Client: The target is single-stranded DNA-binding protein from Brevibacteriaceae: MSLPVLDITGNLTNNPDLRFSPSGTAIANVHIAANDSRRNQSGEWETVRSLFLGATAFNENAETLGNASKGQRVRLIGRLQTEEWEDKQTGEKRSAIKLLVDFVSVYPPRQQGGAPQQHAGVQQGGWGDPNGAEPPF
The starting nanobody, numbered sequentially, is: QVQLVESGGGLVQPGGSLRLSCAASGSSFFPLETGWYRQAPGEQRESVASMVDSEYASYADSVKGRFTISRDNAKNTVALQMNSLKPEDTAVYYCHALGFQGDHWLDYWGQGTQVTVSS

Predicted starting complex, target first:
């Protein structure tokens, strides 16, 4: 019996937070955004709906993600879990769905076609969050 | 605040067994890695066994085949089963948990429990 599997392709909304534990295990935490977009009547791309998700990777997958930057396109396959906790300052119960990464692929930066230079976090084209999404931090 | 509390240490004869347990108390906490470490007098603390995501265990070479780390997520506990104990296993054993919540790393150590293997 296992948790649900998710295969998601999207863009990192933050630079990965990579740490090595005292045992030497690499652990990386990221947030990913996936958008469902379509052309509107003016021929422009518009986002119809979005998913924002936190993800954690271990070992080789963590190091692979740790070499990526905000805005880079990635594919993550893993298992979904619910994390629950209590906010220390307010006492409110909080929960979030989080992806435990089993597979990571970092797509190459887009090569041309007039794209701006893609370094840390810059997005181009139909990916990214043009409407109403939370900041990537 | 999360506190880790170890139990199960004590004095045992060579060849014997002990089971250490580590319980987390306080706020809800779901660690990304849990582990056991030990420190003998005059030596540096060393990793003994660790487990990521309750699935992937790693062991120091000196304890492979003799020690087993396990986790009970329902009880929020981590255990170390120590078999075929040797005098060289004498040390203070520490539980460690590492988590990441609200974009912050959470790093907790227990107070330690003494294990002594002697005739």

Consultant: All structures and outcomes here are computed predictions about the interface, not measurements.

Client: What does Ser50Asp + Tyr108Leu do to the nanobody?

Consultant: Predicted binding is essentially unchanged, so the starting design stays the parent. Asp50 in CDR2 hydrogen-bonds to target Ser23, while position 108 makes no steady contact either way. The pose shifts, and CDR1 gains some contacts but loses others.

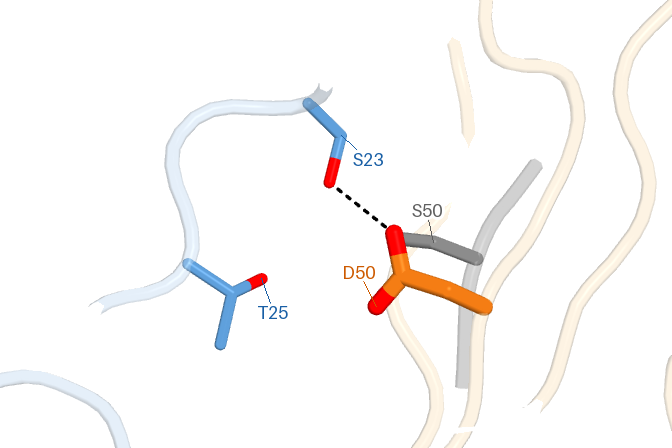
Ser50Asp beside target Ser23 and Thr25, with the old side chain gray, the new one orange and target residues blue. Here and below, any dashes link polar atoms that lie close in one sampled model; some don't hold up in repeat predictions, and the text doesn't count them.

Client: And Ser28Asn?

Consultant: It scores level with the parent and is not kept. Like serine, asparagine at this CDR1 position only grazes target Glu84 and Trp85.

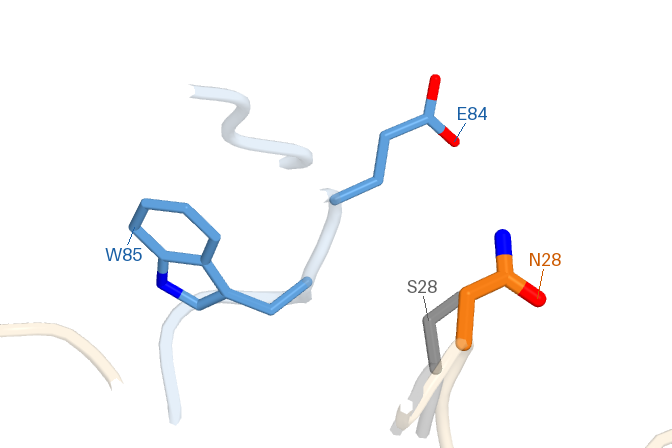
Ser28Asn beside target Glu84 and Trp85.

Client: How about Ser28Gly + Phe30Met + Leu98Met + Asp107Gln?

Consultant: Predicted binding is reduced. Met98 in CDR3 adds contact with target Phe20 and Ile27, but Phe30's packing against target Glu83 and Glu84 goes, as does Asp107's salt bridge to target Arg19. The pose also shifts, and no single mutation can be blamed.

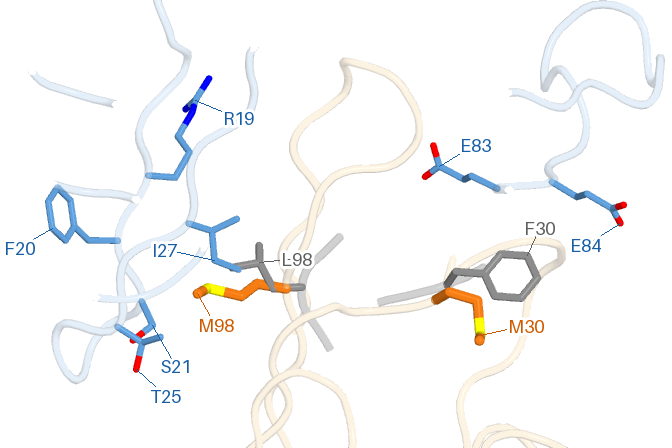
Leu98Met and Phe30Met, with target residues including Phe20, Ile27, Glu83 and Glu84.

Client: What about Ser28Ile?

Consultant: This candidate scores above the parent and replaces it. Ile28 rests against target Glu84, Trp85 and Lys93, and binder Ser27 now meets target Glu86. A branched hydrophobic side chain probably covers the tryptophan and the carbon stems of its charged neighbours better than serine or asparagine does.

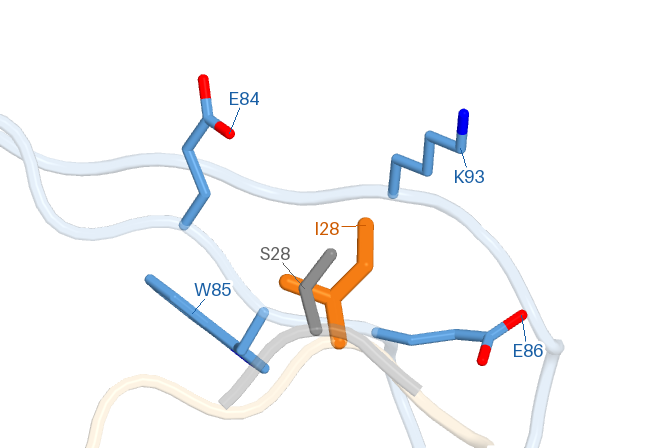
Ser28Ile among target Glu84, Trp85, Glu86 and Lys93.

Client: And Phe100Tyr + Gln101Arg, in CDR3?

Consultant: Predicted binding is improved, and both carry forward. Tyr100 keeps the ring's contacts with target Asp17 and Asn29 and adds a hydrogen bond to Asp17. Arg101 lies against target Trp85, as glutamine did. The hydroxyl plausibly helps, though the two effects are not separated.

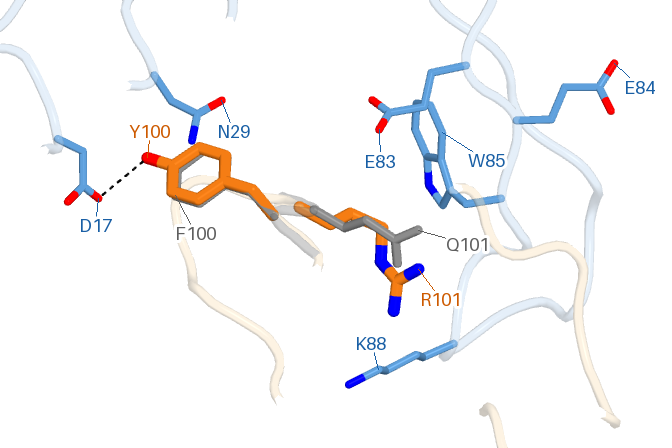
Phe100Tyr and Gln101Arg, with target residues including Asp17, Asn29 and Trp85.

Client: What comes of Ile28Leu + Val52Asn + Asp53Leu + Asp103Gly?

Consultant: The set improves predicted binding and becomes the parent. Leu28 nestles against target Glu84, Trp85 and Glu86, forming a main-chain hydrogen bond with Glu86. In CDR2, Leu53 trades a salt bridge to target Arg79 for contact with target Leu100, and both it and Asn52 still meet target Phe58. That patch may suit a hydrophobic partner. Gly103 gives up a hydrogen bond to target His31. The credit belongs to the four together.

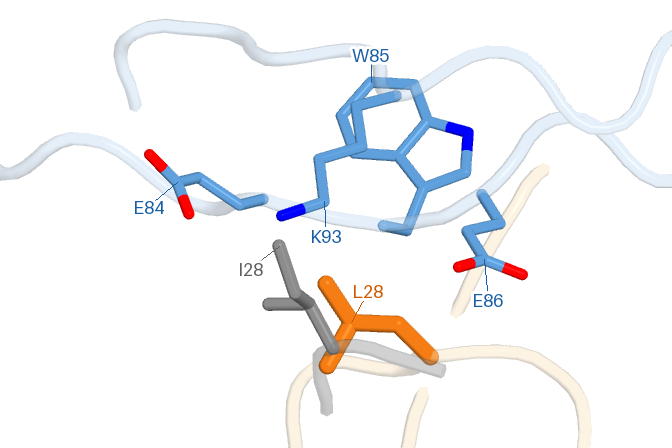
Ile28Leu among target Glu84, Trp85, Glu86 and Lys93.

Client: And Gly103Ser?

Consultant: Predicted binding holds about steady, so glycine stays. Either residue only brushes target Asp17.

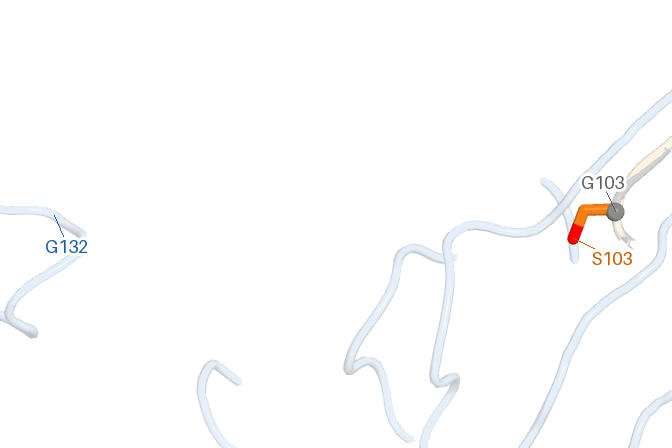
Gly103Ser with target Gly132.

Client: How does Ser27Phe + Leu53Val + His96Pro + Arg101Lys fare?

Consultant: It scores far below the parent. Its placement is too uncertain for contacts to explain why. In the parent, His96 sits against target Pro22; proline, lacking a backbone NH, might distort the base of CDR3, but that is conjecture.

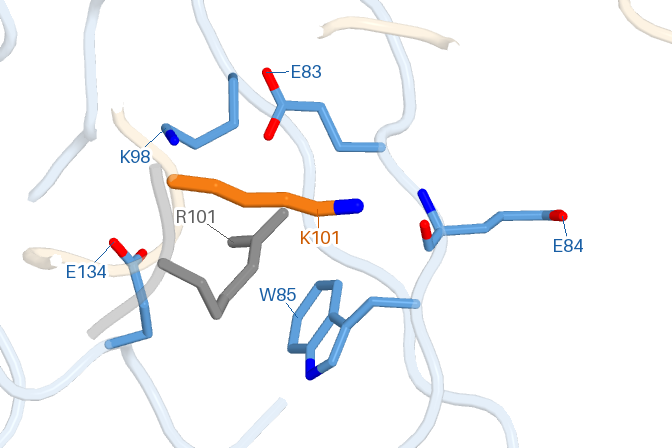
Arg101Lys laid onto the parent's pose, near target Glu83, Trp85 and Lys98.

Client: And Leu28Met + Leu53Trp + Ser54Leu + Arg101Leu?

Consultant: Predicted binding is greatly reduced. Trp53 adds a hydrogen bond to target Gln81, and Leu54 reaches target Leu100. However, Met28 loses leucine's packing and backbone bonding, and Leu101 cannot form the salt bridge to target Glu83 that Arg101 makes in the current parent. The CDR2 additions apparently fail to compensate.

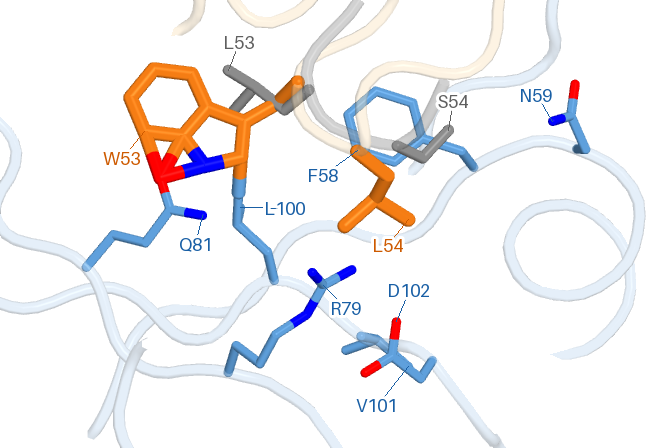
Leu53Trp and Ser54Leu, with target residues including Phe58, Gln81 and Leu100.

Client: What about Leu28Arg + Arg101Ile?

Consultant: This pair scores below the parent. Despite the nearby acidic side chains, Arg28 only skims target Glu84 through Glu86, and the backbone bonding goes. Ile101 still meets target Trp85 but has no charge to pair with Glu83.

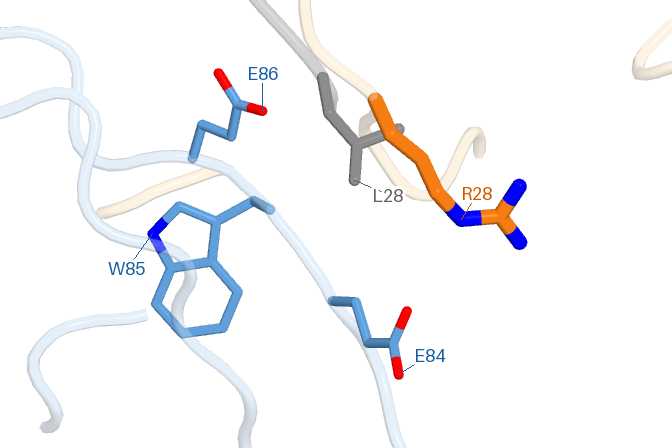
Leu28Arg beside target Glu84, Trp85 and Glu86.

Client: And Leu53Phe alone?

Consultant: Predicted binding is sharply reduced. Phe53 keeps target Leu100 but exchanges Phe58 for Gln81. Over in CDR1, Leu28 loses its packing with target Trp85 and Glu86 and the bond between their backbones at Glu86. The ring may fit poorly enough to disturb another loop.

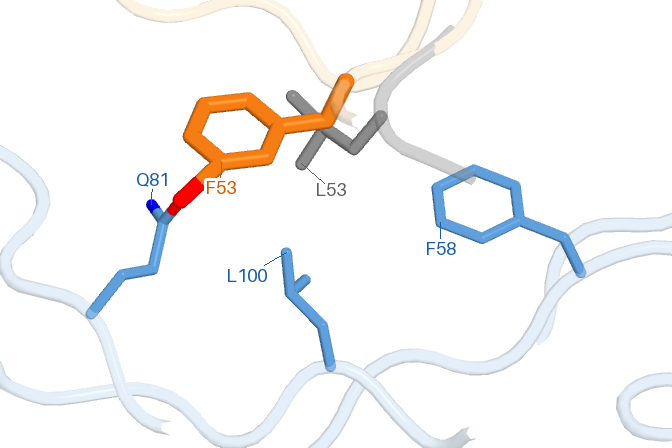
Leu53Phe among target Phe58, Gln81 and Leu100.

Client: What does Leu32Met + Arg101His + Gly102Gln + Asp107Asn do?

Consultant: It lands far below the parent. Met32 gains target Ile27, but His101 and Asn107 forfeit the salt bridges to target Glu83 and Arg19, and Gln102 makes only glancing contact. Binder Leu28 also loses much of its hold. Any of these losses could contribute.

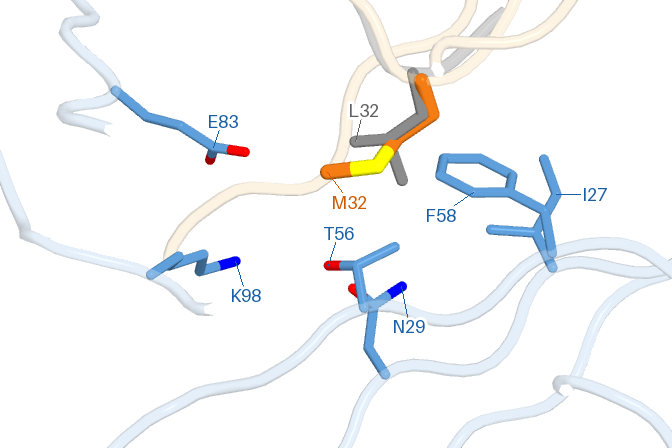
Leu32Met, with target residues including Ile27, Thr56 and Phe58.

Client: And Arg101Ser?

Consultant: Predicted binding is reduced. Serine hardly reaches target Trp85 and makes no salt bridge to Glu83. This single mutation suggests that arginine's length and charge are worth having, even with the target's positive Lys98 close by.

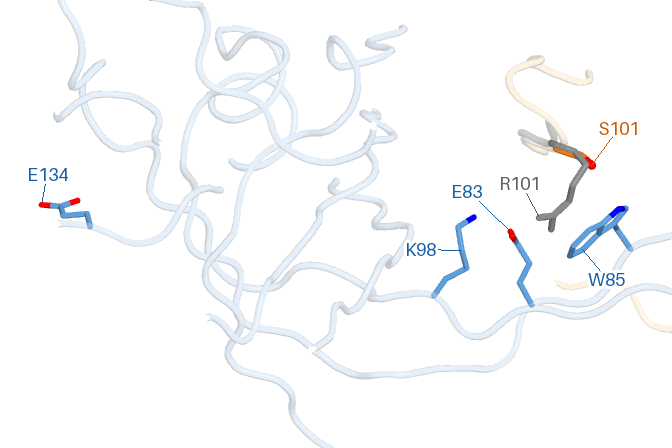
Arg101Ser near target Glu83, Trp85 and Lys98.

Client: How about Leu32Ile + Leu98Ile?

Consultant: The candidate scores far below the parent. Both isoleucines gain target Ile27, but position 32 loses target Thr56, Trp109 leaves target Pro22, and Leu28 loses its backbone pairing with target Glu86. Branching closer to the main chain may alter how the nanobody sits, even with size and hydrophobicity preserved.

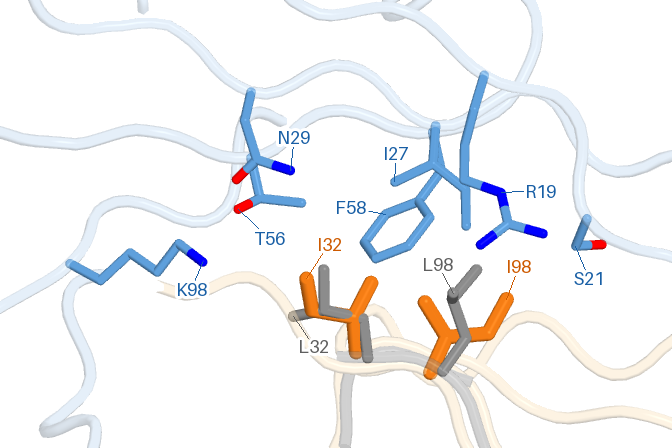
Leu32Ile and Leu98Ile, with target residues including Ser21, Ile27, Thr56 and Phe58.

Client: And Ser27Glu + Tyr100Thr?

Consultant: That reduces predicted binding. Position 27 stays at the fringe of target Glu86. Thr100, probably too short, loses tyrosine's hydrogen bond to target Asp17 and its packing with Asp17 and Asn29. Arg101's salt bridge to target Glu83 also disappears.

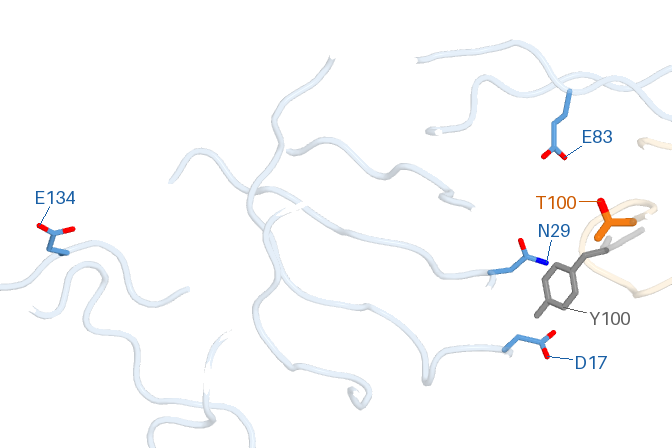
Tyr100Thr near target Asp17, Asn29 and Glu83.

Client: What about Phe30Gly + Leu106Lys?

Consultant: It scores below the parent. Position 106 has no lasting contact either way, while Gly30 loses the ring's contact with target Glu83. Binder Phe29 takes over from Leu28 against target Glu84 and Trp85, suggesting that Phe30 helps hold CDR1 in shape.

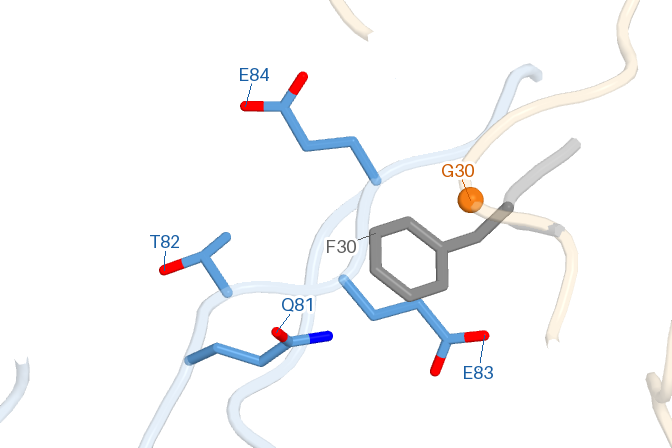
Phe30Gly beside target Gln81, Thr82, Glu83 and Glu84.

Client: Which design is best overall?

Consultant: The one carrying Ser28Leu + Val52Asn + Asp53Leu + Phe100Tyr + Gln101Arg + Asp103Gly. It scores far above the start, with a confidently predicted interface: QVQLVESGGGLVQPGGSLRLSCAASGSLFFPLETGWYRQAPGEQRESVASMNLSEYASYADSVKGRFTISRDNAKNTVALQMNSLKPEDTAVYYCHALGYRGGHWLDYWGQGTQVTVSS

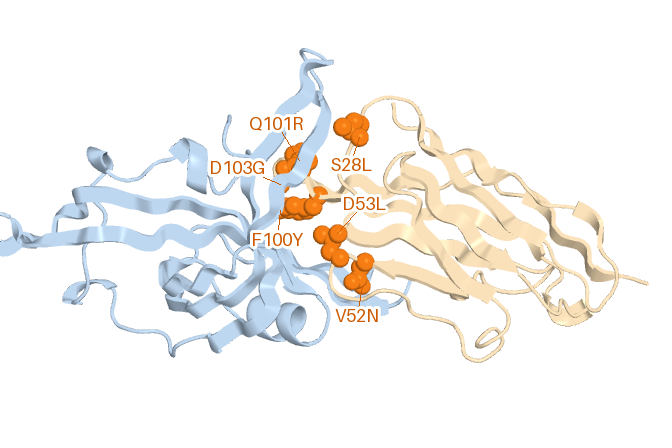
The final complex, with the target pale blue, the binder pale orange and side chains that differ from the start as orange spheres.

Client: So what does this target want from a binder?

Consultant: In CDR1, the predictions favor a branched hydrophobic residue at 28 against target Glu84 through Glu86, with Phe30 retained. In CDR2, they favor leucine at 53 against target Phe58 and Leu100. In CDR3, they favor tyrosine at 100 for target Asp17, arginine at 101 for target Glu83 and Trp85, and probably an acidic residue at 107 for target Arg19. Binder Glu33, Tyr37, His96 and Trp109 hold the target's Ser21 to Thr25 stretch, though none is tested alone.

They argue against phenylalanine at 53 and serine at 101. With less certainty, since these mutations come in groups, they also disfavor removing the rings at 30 and 100 or swapping both Leu32 and Leu98 for isoleucine. Be wary of new contacts that come at the cost of Leu28's backbone pairing or either CDR3 salt bridge.